Designing a nanobody against a phage gp6-like head-tail connector protein

A surface that mixes oily and charged side chains asks two things of a binder: cover the nonpolar groups closely, and supply partners for polar groups that lose their water. The largely helical site studied here, on a phage gp6-like head-tail connector protein from Bacillota, poses this problem. All structures and changes in binding come from computational modelling of the interface, and none is measured.

The target sequence is: MSSADVLVECKRGMDIPDDNTEFDGVLSQKIMIVKAFARGAGVSDAMLADDLGIGMIVLGVSDLWNQESGEVKFSSAFQLFLNQLAIRSRG

The starting nanobody (VHH) is: QVQLVESGGGLVQPGGSLRLSCAASRSVSPRDLWGWYRQAPGKERESVASHLRSGLTAYADSVKGRFTISRDNAKNTVYLQMNSLKPEDTAVYYCTTKSMRGGPESWGQGTQVTVSS

A model of the two together, with the target as the first chain:
Amino acid sequence: MSSADVLVECKRGMDIPDDNTEFDGVLSQKIMIVKAFARGAGVSDAMLADDLGIGMIVLGVSDLWNQESGEVKFSSAFQLFLNQLAIRSRG
Amino acid sequence: QVQLVESGGGLVQPGGSLRLSCAASRSVSPRDLWGWYRQAPGKERESVASHLRSGLTAYADSVKGRFTISRDNAKNTVYLQMNSLKPEDTAVYYCTTKSMRGGPESWGQGTQVTVSS
Repeated sequence: MSSADVLVECKRGMDIPDDNTEFDGVLSQKIMIVKAFARGAGVSDAMLADDLGIGMIVLGVSDLWNQESGEVKFSSAFQLFLNQLAIRSRG
Repeated sequence: QVQLVESGGGLVQPGGSLRLSCAASRSVSPRDLWGWYRQAPGKERESVASHLRSGLTAYADSVKGRFTISRDNAKNTVYLQMNSLKPEDTAVYYCTTKSMRGGPESWGQGTQVTVSS
């Protein structure tokens, strides 16, 4: 699934219309942060492209979106998906 | 805020099964996160299962293969099917939902699950 597909999924997850591009830049930056965090935790690029990986990225972006300025804290739900994908990346 | 009501807890022998239900007071978006957490006496609350949307679920290592989260959008209800129960599964189980757009999580008041001979 392409980078454009992840951005579209993030917008849909947060009820932002497909044709509203106001937040595309901020969302793209958050997508990059979540992907970098997941790679650091052992998630492969193949698993990041998987549907479960896309779901985890959307959740991680939502977690960052809802943070107060200066905080980076991922939810327990994100951690469940992250652990599951990291395990699959080793197999 | 949506109100959540858990049911289906109880006393069961090791190896048994229970199905927890969590009904929402109103429609919850199909894209919103549902979760189950549990808290045993003297322990911190831990995430057990999460449902993001159809086919996208995740579980704590301690329950993987034994517990299944599922959702019925028409009934505004999420379920936790718990099989092969162990004494260490004894806890109060809480259901949660969270908007992906932000705002506070909604939490139920909990349902007790006790696994004992």

Residues are numbered sequentially along each chain, with no antibody numbering scheme. Each round makes substitutions in the incumbent, the best design so far, and is judged against it.

1. A58P+M100I is predicted to bind much more weakly than the starting design. Originally, Ala58 in CDR2 rests against the target's Leu80 and Phe81, while Met100 in CDR3 lies against target Val58, Leu59 and Ser62 and hydrogen-bonds to Ser62 through its backbone. The variant cannot be placed reliably. Proline restricts the backbone and isoleucine branches close to it, so either might spoil the fit.

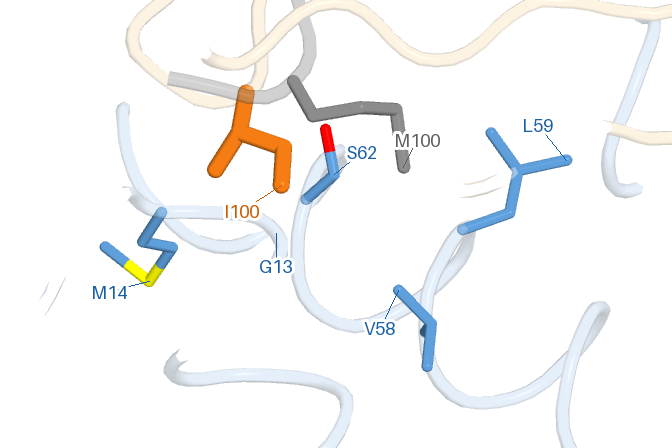
M100I near target Gly13, Met14, Val58, Leu59 and Ser62, with the old side chain gray, the new one orange and target residues blue. Only one of the repeated predictions is pictured each time, with dashes for its possible hydrogen bonds; the discussion ignores those that don't recur across predictions.

2. T57I+G102S weakens predicted binding. The backbone of Thr57 in CDR2 hydrogen-bonds to the target's Gln84, whereas Ile57 only grazes target Leu52, Phe81 and Gln84. Position 102 in CDR3 brushes target Asn66 before and after. In CDR1, Arg31 and Leu33 also lose their contacts with target Arg12 and Ala77, respectively. The lost hydrogen bond makes Ile57 the likelier cause.

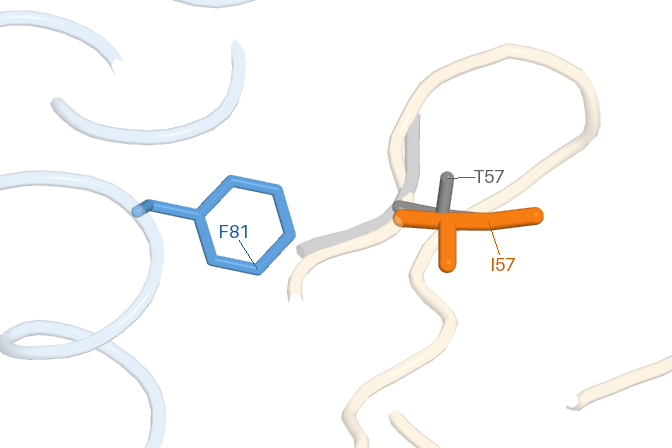
T57I beside target Phe81.

3. With R31T+Y59M+M100Y, the nanobody is predicted to bind far more weakly. Arg31 normally leans on the target's Arg12, and Tyr59 in CDR2 skims target Leu80 and Gln84. A rigid aromatic ring also replaces the flexible Met100 beside target Ser62. No dependable binding arrangement emerges, and the loss cannot be assigned to one substitution.

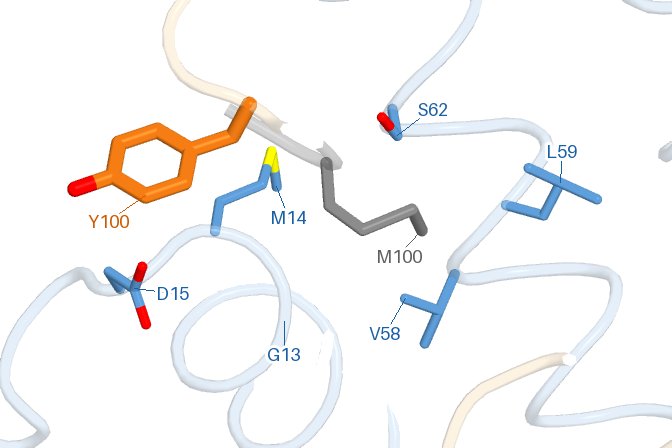
M100Y, laid onto the earlier design's pose, with target Gly13, Met14, Asp15, Val58, Leu59 and Ser62.

4. R31L+K98N+G102N brings a large drop in predicted affinity and leaves the nanobody's placement uncertain. In the incumbent, Arg31 meets the target's Arg12, Lys98 in CDR3 lightly touches target Asp63, and Gly102 brushes target Asn66. Removing two positive charges may be costly on a surface bearing several acidic residues.

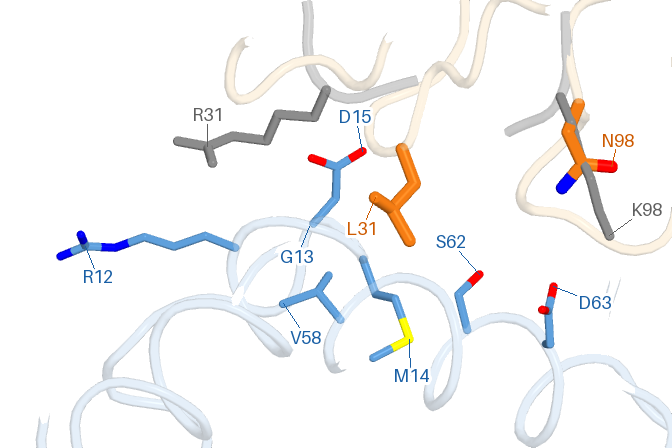
R31L and K98N, laid onto the earlier design's pose, near target Arg12, Gly13, Met14, Asp15, Val58, Ser62 and Asp63.

5. For R31L+L52T+T57Q, modelled binding is much weaker. Besides altering Arg31 and the hydrogen-bonding Thr57, this set shortens Leu52 in CDR2, which covers the target's Gly55. Glycine leaves a hollow on a helix that leucine can plausibly fill better than threonine. The variant has no trustworthy pose in which to check this.

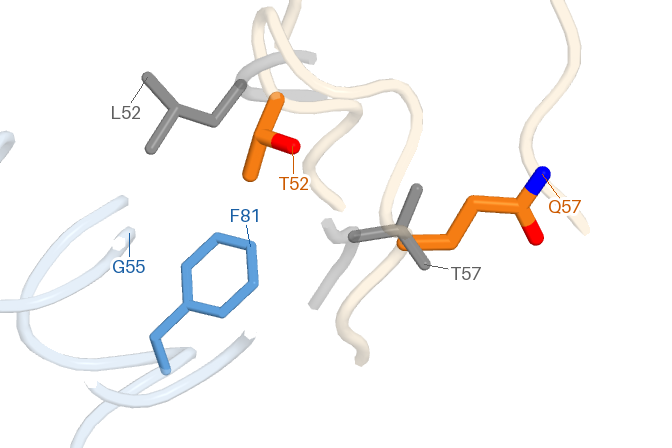
T57Q and L52T near target Gly55 and Phe81.

6. D32A is predicted to bind more tightly and becomes the incumbent. Neither aspartate nor alanine at this CDR1 position keeps a steady contact with the target, but Arg101 in CDR3 gains a hydrogen bond to the backbone of target Asp15. The effect appears indirect: removing a negative charge may let the loops settle differently, or ease repulsion from the target's acidic groups.

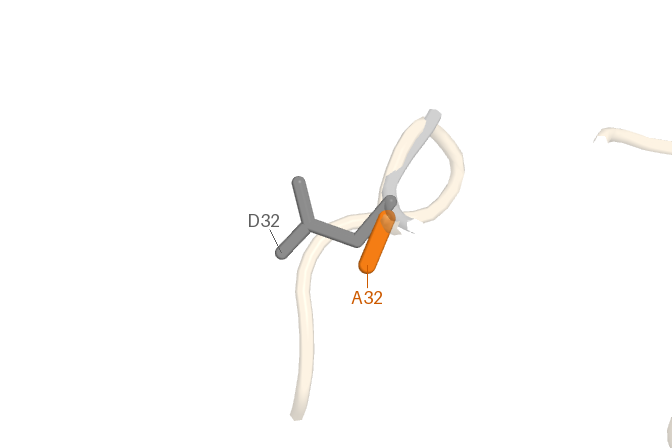
D32A, with no target residue close enough to be drawn.

7. T57L, made on this new incumbent, is predicted to bind much more weakly. Like isoleucine earlier, leucine loses the backbone hydrogen bond to the target's Gln84 and makes only glancing contacts. The nanobody's Ser50 and Leu52 lose contact with target Ala77 and Phe81, respectively, and Arg101 loses its new hydrogen bond. A side chain can evidently disturb a backbone interaction, perhaps because its bulk displaces the strand.

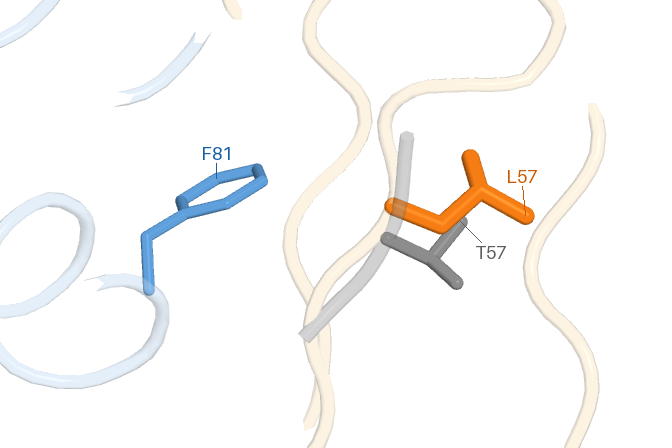
T57L beside target Phe81.

8. Predicted binding falls steeply with R31N+G102M+G103K. In the incumbent, Arg31 lies along the target's Arg12 and Gly13, hydrogen-bonds to the Arg12 backbone and forms a salt bridge with target Asp15. Asparagine has neither that reach nor that charge. The two CDR3 glycines, which just touch target Asn66, also give way to long side chains. The variant finds no reliable pose, and the causes remain entangled.

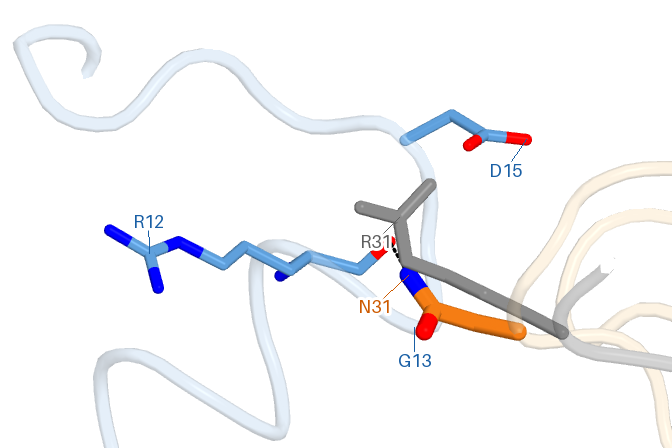
R31N near target Arg12, Gly13 and Asp15.

9. R101Y alone is predicted to bind far more weakly, with no convincing placement on the target. Arg101 lies against the target's Met14 and hydrogen-bonds to the backbone of target Asp15. Arginine combines a flexible hydrocarbon stem with a charged, hydrogen-donating tip, and tyrosine's stiff, neutral ring probably cannot do both jobs.

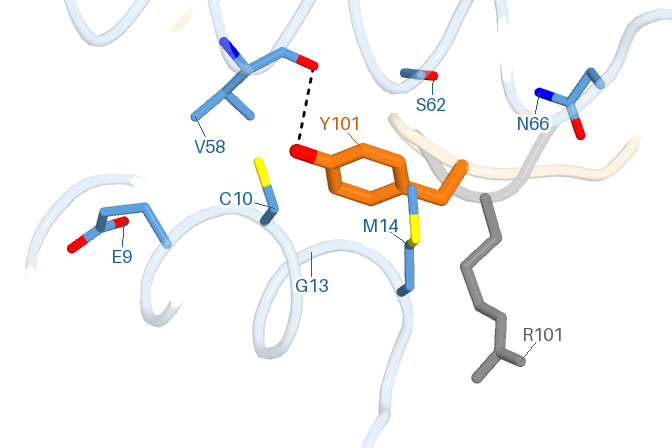
R101Y among target Glu9, Cys10, Gly13, Met14, Val58, Ser62 and Asn66.

10. L56I+M100L is predicted to bind more tightly, and both substitutions are carried forward. In CDR2, Ile56 keeps leucine's contacts with the target's Asp51 and Leu52 and adds target Phe81. Leu100 trades target Val58 and Leu59 for Gly13, stays against Ser62, and now hydrogen-bonds through its backbone to Asn66 as well as Ser62. The better fit seems to outweigh the loss of a salt bridge from Lys98 to target Asp63 and of Arg101's bond to Asp15. Neither substitution can be credited alone.

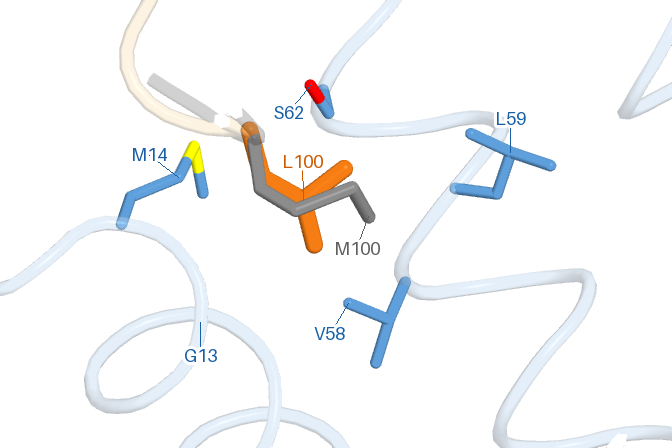
M100L among target Gly13, Met14, Val58, Leu59 and Ser62.

11. K98R+G102S+P104V tightens predicted binding and takes over as incumbent. Where Lys98 now only grazes the target's Asp63, Arg98 forms a salt bridge, plausibly helped by its broader charged tip. Ser102 still just brushes target Asn66, and position 104 in CDR3 has no steady contact before or after. Arg101 leaves target Asp15 but gains side-chain contact and a backbone hydrogen bond with target Trp65, while Leu33 loses target Ala77. The salt bridge is an attractive explanation, though a reshaped loop could also contribute.

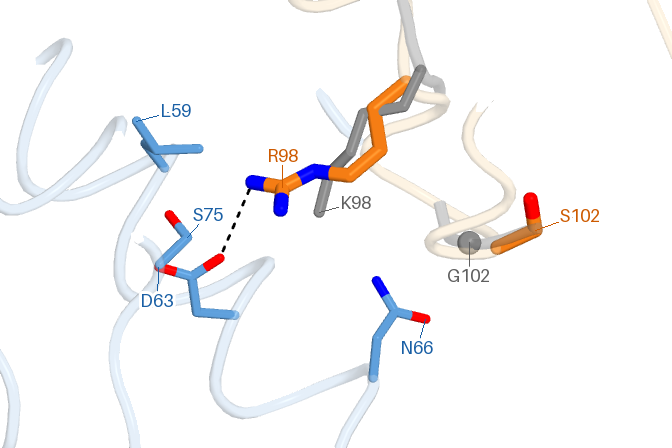
K98R and G102S near target Leu59, Asp63, Asn66 and Ser75.

12. The R53I+L100V+R101D variant is predicted to bind much more weakly. It removes the salt bridge between Arg53 in CDR2 and the target's Glu9, shortens Leu100, and reverses the charge of Arg101, which lies against target Met14 and Trp65. No credible complex results, and any of these disruptions could be responsible.

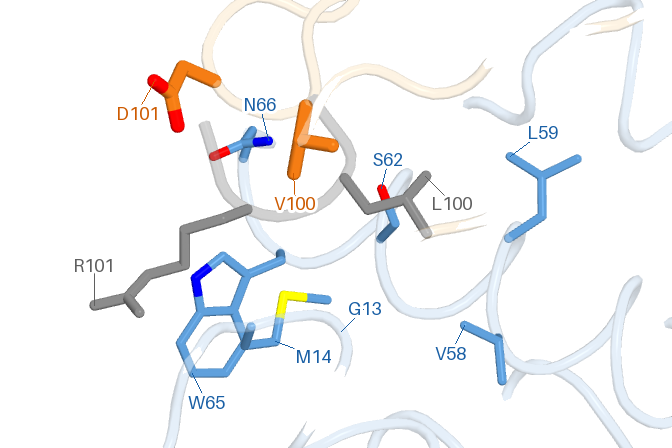
L100V and R101D near target Gly13, Met14, Val58, Leu59, Ser62, Trp65 and Asn66.

13. T57V leaves predicted binding about the same, so the incumbent keeps threonine. Valine has nearly threonine's shape without its hydroxyl, and the backbone hydrogen bond to the target's Gln84 survives. Taken with the isoleucine and leucine results, this suggests that compact shape matters here more than polarity.

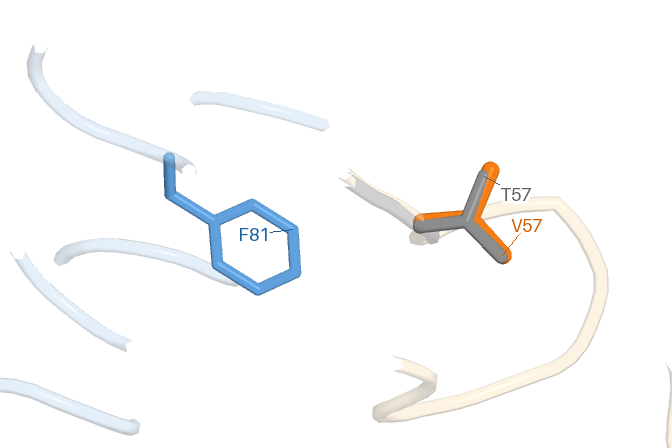
T57V beside target Phe81.

14. A58V+L100Y is predicted to bind far more weakly. The nanobody shifts, and position 58 moves from the target's Leu80 and Phe81 to its Asp51 and Leu52. Tyr100 keeps leucine's contacts and adds target Val58. In the framework, Tyr37, Arg45 and Ser47 find new contacts around target Leu80 and Phe81, but Tyr37 loses its hydrogen bond to target Ser76. Extra bulk at either substituted position may force this less favorable seating.

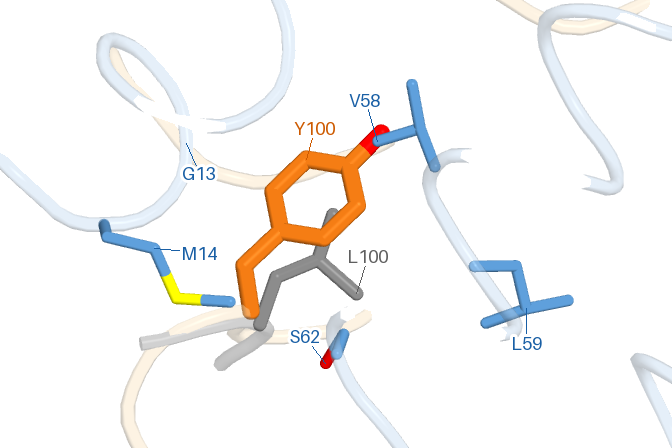
L100Y among target Gly13, Met14, Val58, Leu59 and Ser62.

15. T57D+A58Y sharply lowers predicted affinity. Asp57 loses the backbone hydrogen bond to the target's Gln84 and merely skims target Leu52. Tyr58 retains target Leu80 and Phe81 and reaches Gln84, but neighboring Ile56 slips from target Leu52 and Phe81 toward Gly55, and Tyr37 loses its bond to target Ser76. A charge beside nonpolar residues and a ring in alanine's space are both plausible causes.

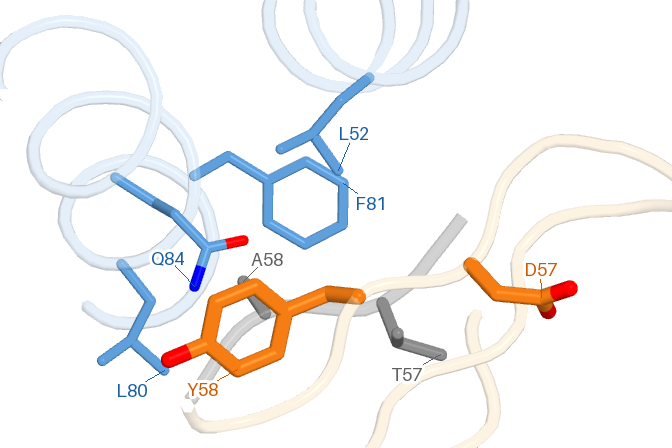
A58Y and T57D near target Leu52, Leu80, Phe81 and Gln84.

16. Much weaker binding is predicted for R31N+R98W. In the incumbent, Arg31 forms a salt bridge with the target's Glu9, despite lying near the like charge of target Arg12. Asn31 stays against target Arg12 and Gly13 and hydrogen-bonds to the Arg12 backbone, but cannot replace the charge pairing. Trp98 likewise gives up the salt bridge to target Asp63 for faint contacts, and Thr57 loses its bond to target Gln84. Charge complementarity probably matters, though the two substitutions cannot be separated.

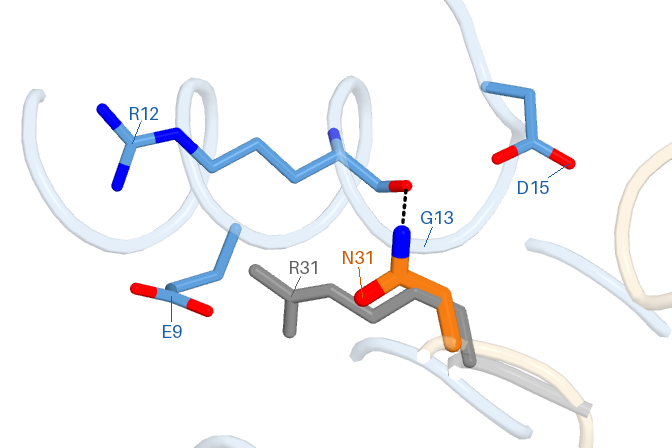
R31N near target Glu9, Arg12, Gly13 and Asp15.

17. A32D+I56L+S102N is predicted to bind more weakly. Asp32 again has no steady target contact, Leu56 loses the target's Phe81, and Asn102 only brushes target Asn66, as serine does. Leu33 regains target Ala77, but Arg101 loses its side-chain contact with target Trp65 and its hydrogen bond to the backbone of target Met14. Two of these substitutions undo earlier ones, so the result agrees with rounds 6 and 10 without isolating either.

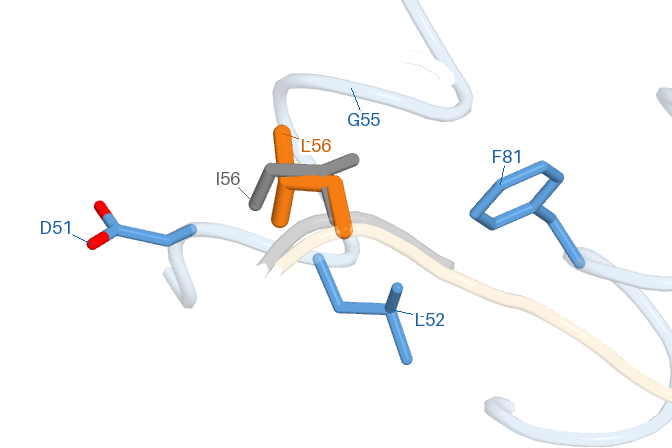
I56L among target Asp51, Leu52, Gly55 and Phe81.

18. R53S weakens modelled binding. Serine is short and neutral, so the salt bridge to the target's Glu9 disappears with nothing in its place. Hydrogen bonds from Thr57 to target Gln84 and from framework Asp61 to target Asn83 go too, suggesting that Arg53 helps hold this side of the nanobody in position.

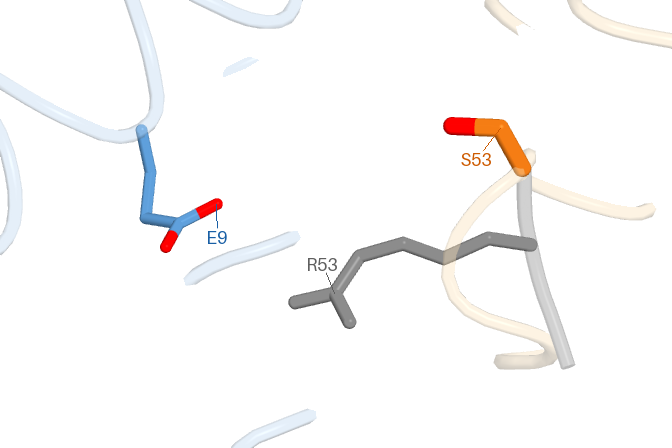
R53S near target Glu9.

The best design overall is the incumbent from round 11, carrying D32A+L56I+K98R+M100L+G102S+P104V. It is predicted to bind much more tightly than the starting nanobody, and its interface is modelled with confidence.

Its sequence is: QVQLVESGGGLVQPGGSLRLSCAASRSVSPRALWGWYRQAPGKERESVASHLRSGITAYADSVKGRFTISRDNAKNTVYLQMNSLKPEDTAVYYCTTRSLRSGVESWGQGTQVTVSS

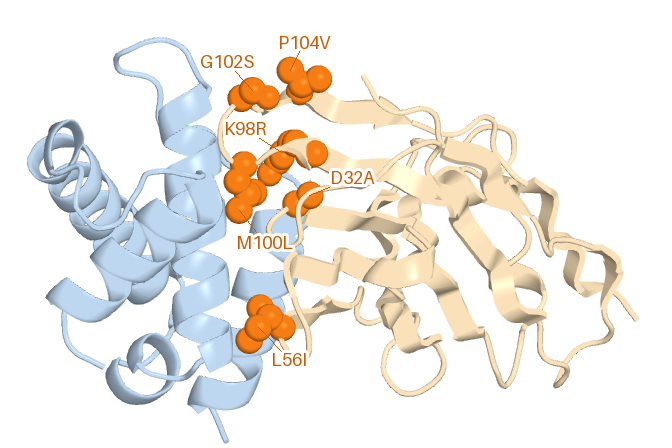
The whole final complex, with the target pale blue, the nanobody pale orange and the side chains that differ from the start shown as orange spheres.

The predictions favor a binder that meets this target's acidic groups with long, positive side chains: Arg31 and Arg53 at target Glu9, and Arg98 at target Asp63. They also favor Arg101 against target Met14 and Trp65. Single substitutions support the arginines at 53 and 101, while the evidence for 31 and 98 comes from combinations. Position 32 does better with alanine than aspartate, even without touching the target.

Between these charges, the predictions favor modest nonpolar side chains. Nanobody Leu52 covers target Gly55, Ile56 and Ala58 meet target Phe81, and Leu100 sits against target Gly13 and Ser62, with its backbone bonded to Ser62 and Asn66. Position 57 suits a compact threonine or valine that preserves the backbone bond to target Gln84. Hydrogen bonds from Tyr37, the Tyr59 backbone and Asp61 to target Ser76, Gln84 and Asn83, respectively, support the interface.

On the same predicted evidence, avoid removing the interface arginines, restoring the negative charge at 32, or lengthening the side chain at 57. Be wary also of replacing Ala58, or of putting isoleucine, valine or tyrosine at 100, though these appear only alongside other substitutions.